The binder covers a patch of a Chloroflexota MoaD/ThiS family protein made of two short helical stretches, a strand and their adjoining loops, where arginines lie among nonpolar side chains.

Target: MRPLMSITVEAGGSLKARIVPHLTLKDVPTVGQAIERLRLPPDVALIMLVNGRIAHWTTELQDGDVLQLLPTIGGGAISITTAR

Starting antibody Fv: VH: DVQLQESGPSLVKPSQTLSLTCSVTGDSISDDQWSWIRKFPGNRLEYMGYVPYDNPPVYNPSLKSRISITRDTSKNQYYLDLNSVTTEDTATYYCANRFADYWGQGTLVTVSA VL: DIVLTQSPATLSVTPGNSVSLSCRASQSVDSFFHWYQQKSHESPRLLIKYASRLESGIPSRFRGRGRGTRFRLSINSVETEDFGMYFCQQDYGLILTFGGGTKLEIK

In silico complex, binder last:
Amino acid sequence: MRPLMSITVEAGGSLKARIVPHLTLKDVPTVGQAIERLRLPPDVALIMLVNGRIAHWTTELQDGDVLQLLPTIGGGAISITTAR
Amino acid sequence: DVQLQESGPSLVKPSQTLSLTCSVTGDSISDDQWSWIRKFPGNRLEYMGYVPYDNPPVYNPSLKSRISITRDTSKNQYYLDLNSVTTEDTATYYCANRFADYWGQGTLVTVSA
Amino acid sequence: DIVLTQSPATLSVTPGNSVSLSCRASQSVDSFFHWYQQKSHESPRLLIKYASRLESGIPSRFRGRGRGTRFRLSINSVETEDFGMYFCQQDYGLILTFGGGTKLEIK
């Protein structure tokens, strides 16, 4: 028996317009897999935080984690860069 | 390769509920976001709403309480229910992923007495 | 509510000539903006993603440009298979919206 895992995604800046608040993703063991599931546009420049701490593509996710996605500071214009 | 196929009735009477099915192959419906889009006579396209992964659906406010989008992961299908239809709901209905990268072939639904 | 306004509504062109279509957004959509083609009795076909990225299999005579609120689609040397409807579309918000379309027809 494997425990189900789910995380909450919280988007900031212009991403709030296209990602619902408190988006739940299931069975995403890494930050990179969560980003891929979200199918964000190419070249999105993101700061990624897990439970408030800087995260990277390979950061592991656990049940109940909060993944924050923050586009580069500067408002609605996004220069999209992959975080891979 | 993801493929989408709409199915359901082609004729619905006013005041009834229009119910359509989208069958998805080549991807699990849990791994993407799925939408319904319709094209009216006169070529106007309307995004009706979508279901984001395992989250509650998001609906176009123009359809408000008339629309319901649900899914069945065991059948890899998702559904459209549009209540209280009128002749103004006559359109070609498409299933698509949330961002409309790929579309089903569409099914014409006529609402008439 | 993001309104996309396409112009012109109809373009009549002789094959071999070039055309340009416009789409304006009621607010900035950055580059979350796409172009579709729809021929009679077919589903819409994605031509260009993110304002300027040509989809695989789309001929290089199609080009898109723009950012923010003003976008254009150009077709260099129109071919007979290009006639049909063209729609702009934004996915900046949760609910996608489409322009009213431009009909490209033979002159």

Binder residues are marked HC (heavy chain) or LC (light chain) and numbered sequentially along each chain; unmarked residues are the target's. All structures and outcomes here come from computation, not experiment. Each variant is built on and compared with the reference, the best design so far.

## Variant 1

Does HC D31S/HC D32G/LC F32D bind more strongly or more weakly?

Prediction: Far more weakly. In CDR-H1, HC Asp31 and HC Asp32 form salt bridges with Arg37 and Arg39, while LC Phe32 in CDR-L1 rests against Arg18 and Pro41. Removing both charges and the ring leaves no reliable pose.

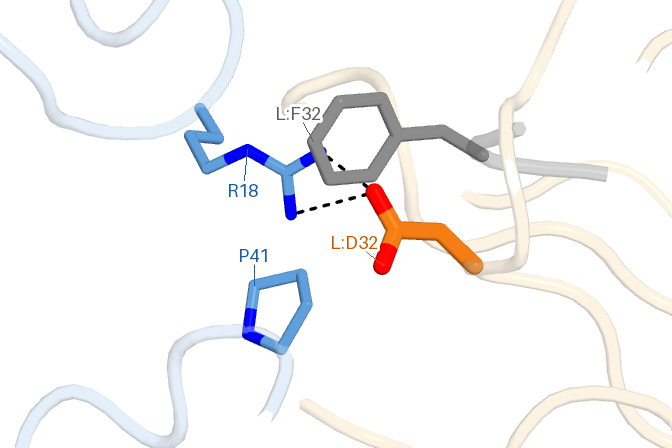
LC F32D near Arg18 and Pro41, with the old side chain gray, the new one orange and target residues blue. Here and below, any dashes link polar atoms that lie close in one sampled model; the text follows the consensus of the predictions, so the two can differ.

## Variant 2

Is HC Y50N/LC G93N a gain-of-affinity change?

Prediction: Yes, affinity improves. HC Tyr50 in CDR-H2 only grazes Val20, and its replacement makes no lasting contact. LC position 93 in CDR-L3 skims Ala17 and Arg18 either way. The contacts do not explain the gain. This variant becomes the reference.

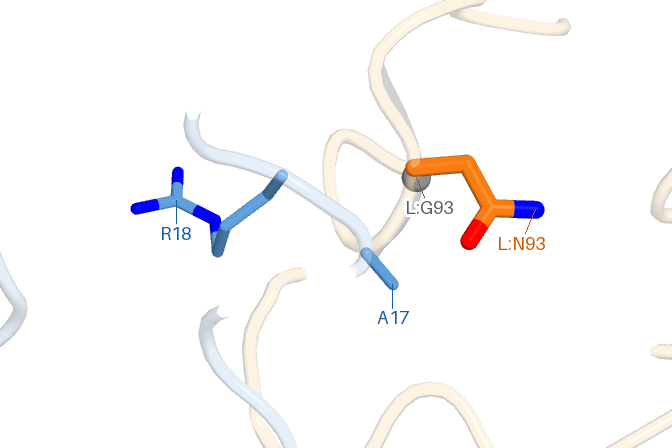
LC G93N beside Ala17 and Arg18.

## Variant 3

Does HC Y53W/LC L94F undermine what the reference does well?

Prediction: Yes, it undermines binding. In CDR-H2, HC Trp53 still lies against Leu23, Leu25, Arg37 and Leu38 but loses tyrosine's hydrogen bond to the Arg37 backbone. LC Phe94 retains leucine's contacts and adds Ala17. The extra bulk apparently brings no benefit.

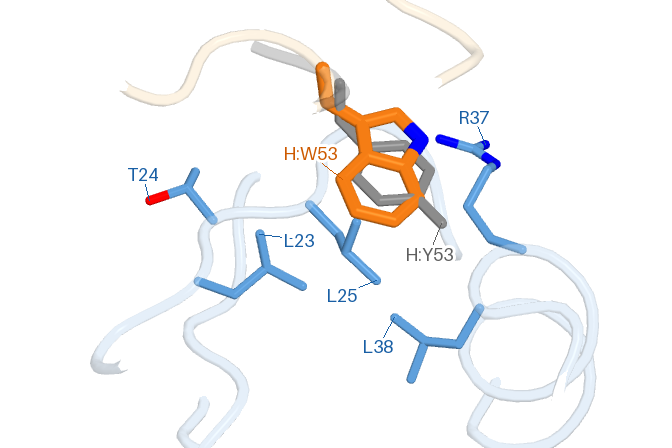
HC Y53W among Leu23, Leu25, Arg37 and Leu38.

## Variant 4

Is binding enhanced by HC V58Y/HC R98I?

Prediction: No, it is greatly diminished, with no dependable pose. HC Val58 only brushes Val20, and HC Arg98 in CDR-H3 only brushes Arg18, so lost contacts hardly explain the drop.

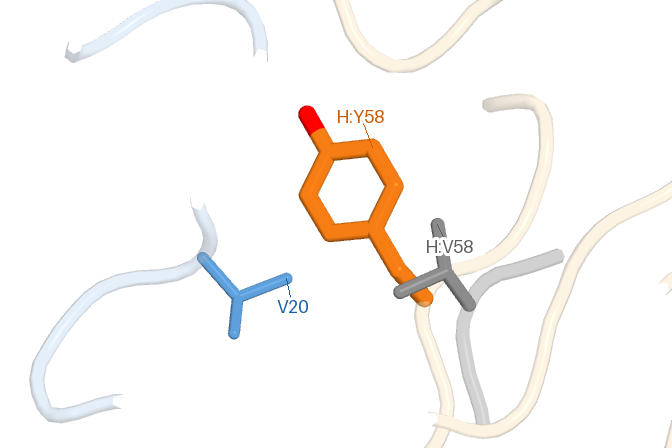
HC V58Y near Val20.

## Variant 5

Would HC R98K/LC L94G be an improvement on the reference?

Prediction: No, a large step backward. HC Lys98 gains hydrogen bonds to the Ala17 and Arg18 backbones. However, glycine gives up LC Leu94's backbone bond to Ala17 and its packing against Arg18, Ile19 and Val20, plausibly a nonpolar anchor. HC Asp101 also loses its salt bridge to Arg39.

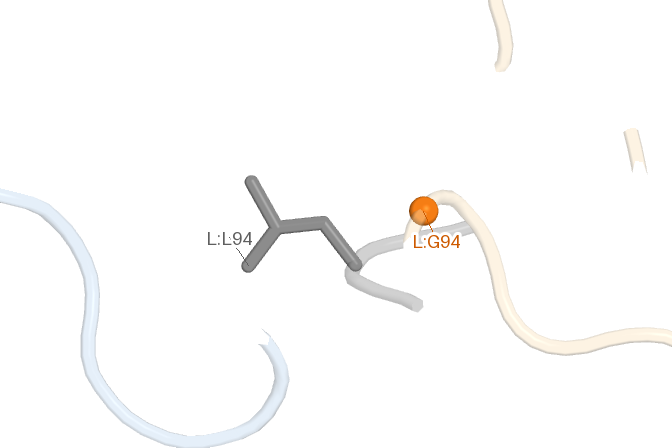
LC L94G, with the old binder laid onto the new pose and no target residue close enough to draw.

## Variant 6

Does HC D31T/HC N97F/LC F32E make the binder stickier?

Prediction: No, far less sticky, and no credible pose emerges. HC Asp31's salt bridge to Arg37 is removed, and a ring replaces HC Asn97 at the fringe of Arg39. As in variant 1, an acid replaces LC Phe32, suggesting that charge cannot substitute for a ring against Arg18 and Pro41.

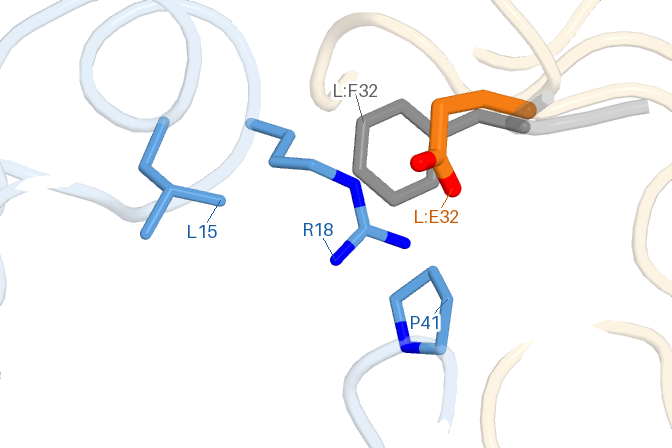
LC F32E laid onto the earlier pose, near Leu15, Arg18 and Pro41.

## Variant 7

Is binding stronger or weaker with HC Y53E/HC N55G?

Prediction: Much weaker. HC Glu53 trades tyrosine's broad packing for a salt bridge to Arg37, while HC Asp31 loses its own. In CDR-H2, glycine abandons HC Asn55's packing on Leu23 and Thr24 and its bond to the Thr24 backbone. The relocated salt bridge seems poor compensation.

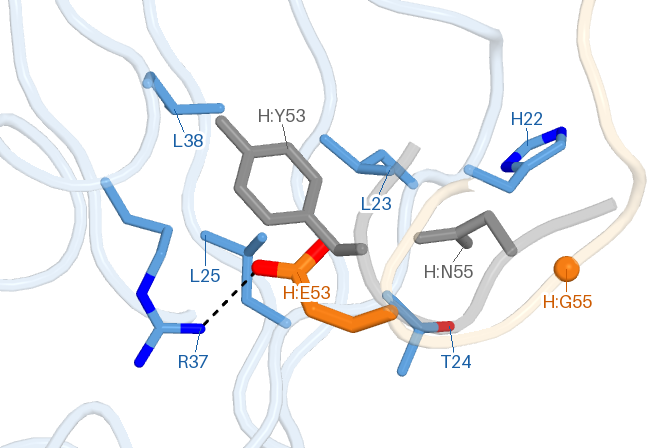
HC Y53E/HC N55G beside Leu23, Thr24, Leu25 and Arg37.

## Variant 8

Does HC D31Y/LC F32Y raise affinity?

Prediction: Yes, affinity rises. HC Tyr31 gives up the salt bridge but reaches Arg2, Leu4 and Asp27, and its backbone bonds to Arg37. LC Tyr32 adds Leu40 to Arg18 and Pro41. HC Asn55 gains contacts as HC Tyr53 leaves Arg37 and Leu38. Broader aromatic coverage may explain the gain, and this becomes the reference.

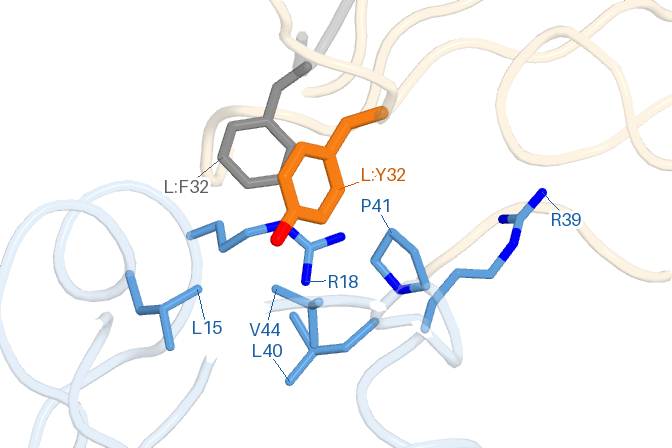
LC F32Y among Arg18, Leu40 and Pro41.

## Variant 9

Does LC S31G/LC L94A erode the reference's hold on the target?

Prediction: Yes, it erodes it. Glycine drops LC Ser31's faint contact with Pro41. LC Ala94 keeps the backbone bond to Ala17 and touches Arg18, but no longer reaches Ile19 or Val20, suggesting that leucine's length matters.

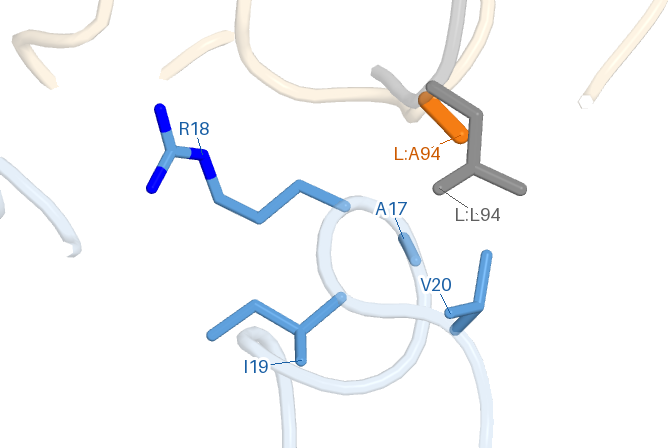
LC L94A beside Ala17, Arg18, Ile19 and Val20.

## Variant 10

Does HC V58P/LC Y50F/LC D91T enhance binding?

Prediction: No, it sharply diminishes it. LC Phe50 in CDR-L2 preserves tyrosine's packing from Arg39 to Pro42, and HC Pro58 loses only a marginal contact. In CDR-L3, threonine forfeits LC Asp91's salt bridge and backbone bond to Arg18, a likely cost. The pose shifts, and HC Asn55 loses hydrogen bonds.

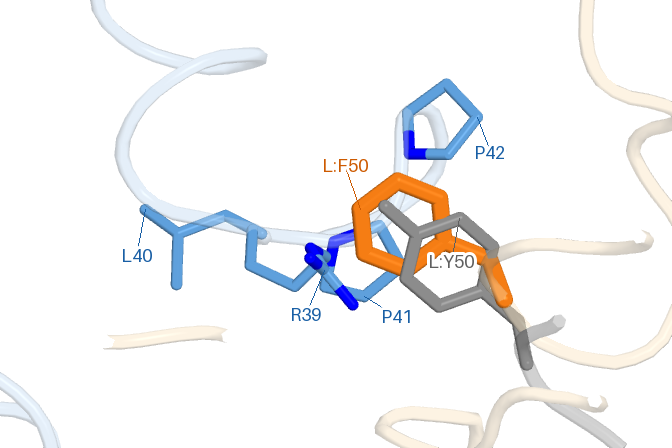
LC Y50F against Arg39, Leu40, Pro41 and Pro42.

## Variant 11

Is HC N55Y/LC D91N a step forward from the reference?

Prediction: No, a long step back. HC Asn55's small amide bonds to the backbones of Pro21, His22 and Thr24, whereas tyrosine merely leans on Val20 and Pro21. LC Asn91 still hydrogen-bonds to Arg18 but cannot form a salt bridge. Either loss could be responsible.

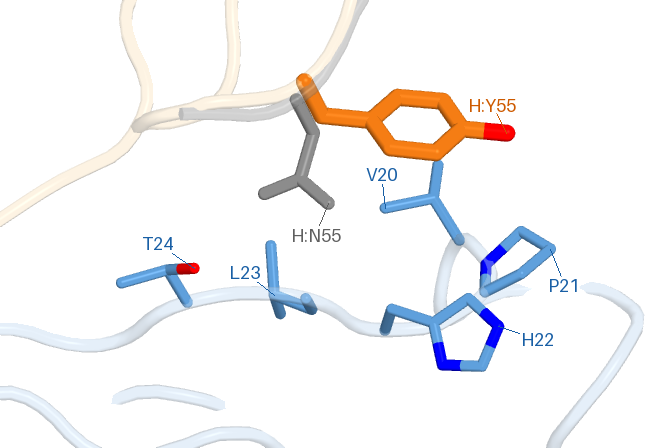
HC N55Y along the Val20 to Thr24 stretch.

## Variant 12

Is the binder stickier with HC Q33M/HC N55M/LC L94I?

Prediction: No, much less sticky, with no trustworthy pose. HC Gln33 scarcely meets Leu23, but methionine cannot reproduce HC Asn55's hydrogen bonds. Isoleucine branches closer to the backbone than LC Leu94 and may fit Ile19 and Val20 less well.

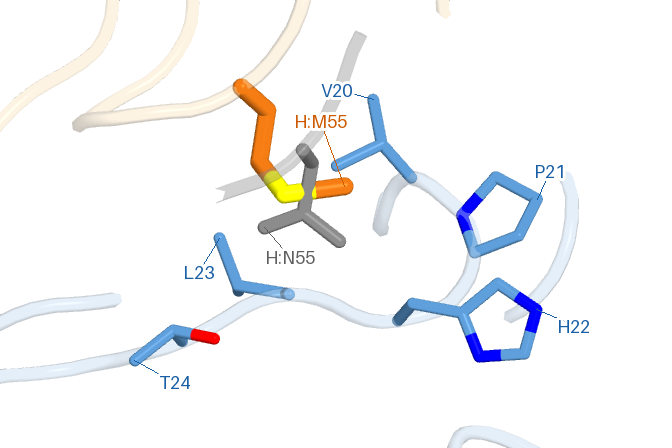
HC N55M near Val20, Pro21, His22, Leu23 and Thr24.

## Variant 13

Which word suits the binding of HC D54M/LC Y32F/LC Y92K, stronger or weaker?

Prediction: Stronger. HC Met54 touches Thr24 as aspartate did, without the charge, and LC position 92 stays peripheral to Ala17 and Arg18. The restored LC Phe32 keeps tyrosine's contacts and adds Val44, while LC Ser31 engages Pro41 and Asp43. Snugger CDR-L1 packing may contribute. All three mutations enter the reference.

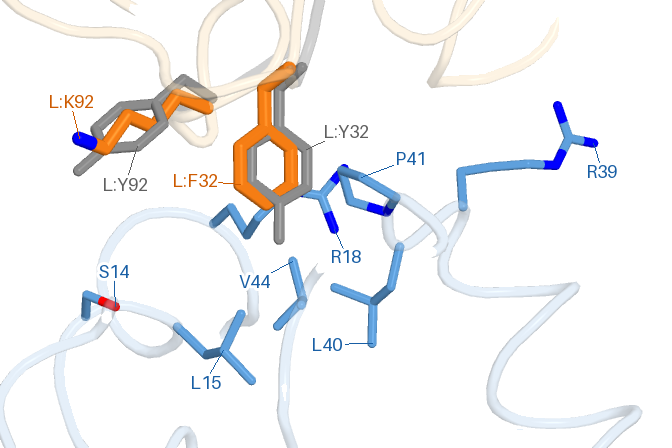
LC Y32F/LC Y92K near Arg18, Leu40, Pro41 and Val44.

## Variant 14

Does HC F99Y/HC D101E/LC R53Y bring a gain in affinity?

Prediction: Yes, affinity improves. In CDR-H3, HC Tyr99 leaves Arg18, stays against Leu38 and Arg39, and bonds to the Arg37 backbone, probably through its hydroxyl. HC Glu101 preserves the Arg39 salt bridge, and HC Asp32 forms another. LC Tyr53 rests on Pro42, which arginine only skimmed. Credit cannot be divided, and all three are carried forward.

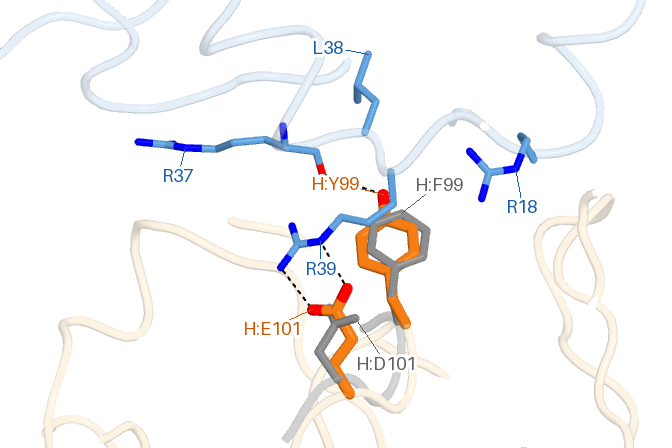
HC F99Y/HC D101E around Arg37, Leu38 and Arg39.

## Variant 15

Does HC N55L/HC Y99N undercut the reference's strengths?

Prediction: Yes, severely. HC Leu55 touches only Leu23 and loses asparagine's hydrogen bonds. HC Asn99 contacts Arg39 but gives up Leu38 and the bond to Arg37. Both positions appear to need a particular mix of shape and polarity.

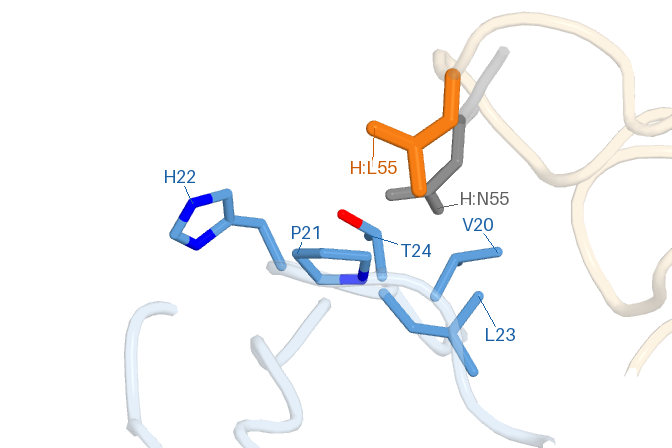
HC N55L beside the Val20 to Thr24 stretch.

## Variant 16

Is binding enhanced by HC S30W/HC E101Y?

Prediction: No, it is greatly diminished. HC Trp30 extends serine's contact with Lys26 to Leu4 and Asp27. HC Tyr101 still lies against Arg39 but loses the salt bridge, which the added packing seemingly cannot replace.

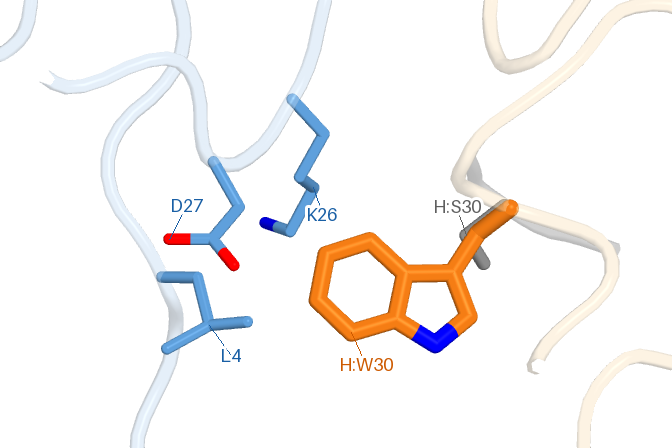
HC S30W beside Leu4, Lys26 and Asp27.

## What the target wants

The best design is variant 14, predicted to bind far better than the start, with a confidently modelled interface.

Final design: VH: DVQLQESGPSLVKPSQTLSLTCSVTGDSISYDQWSWIRKFPGNRLEYMGNVPYMNPPVYNPSLKSRISITRDTSKNQYYLDLNSVTTEDTATYYCANRYAEYWGQGTLVTVSA VL: DIVLTQSPATLSVTPGNSVSLSCRASQSVDSFFHWYQQKSHESPRLLIKYASYLESGIPSRFRGRGRGTRFRLSINSVETEDFGMYFCQQDKNLILTFGGGTKLEIK

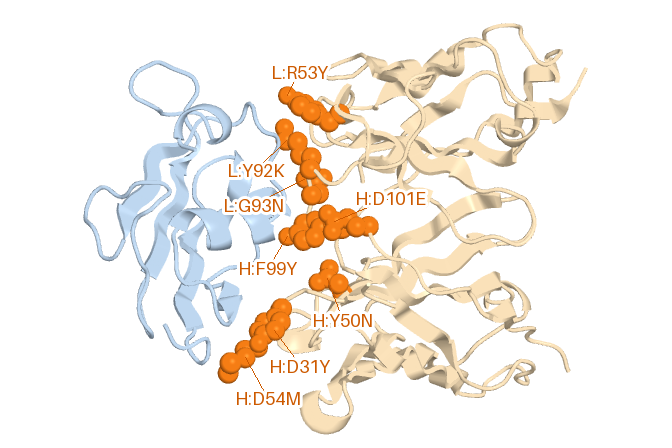
The final complex, with the target pale blue, the binder pale orange and side chains that differ from the start as orange spheres.

Because mutations came in groups, preferences at single positions remain inferences. The predictions favor acids facing two arginines: LC Asp91 for Arg18, and HC Asp32 and HC Glu101 for Arg39. They favor aromatic rings at LC positions 32, 50 and 53 over the Leu40 to Pro42 loop, and tyrosines at HC positions 31, 53 and 99 around Thr24 to Asp27 and Arg37 to Arg39.

They also favor HC Asn55 for bonding to the backbone from Pro21 to Thr24, and LC Leu94 for covering Arg18 to Val20. Every variant replacing either fares worse in the models. Avoid those replacements, acids at LC position 32 or HC position 53, and trading the salt bridges to Arg18 and Arg39 for neutral contacts.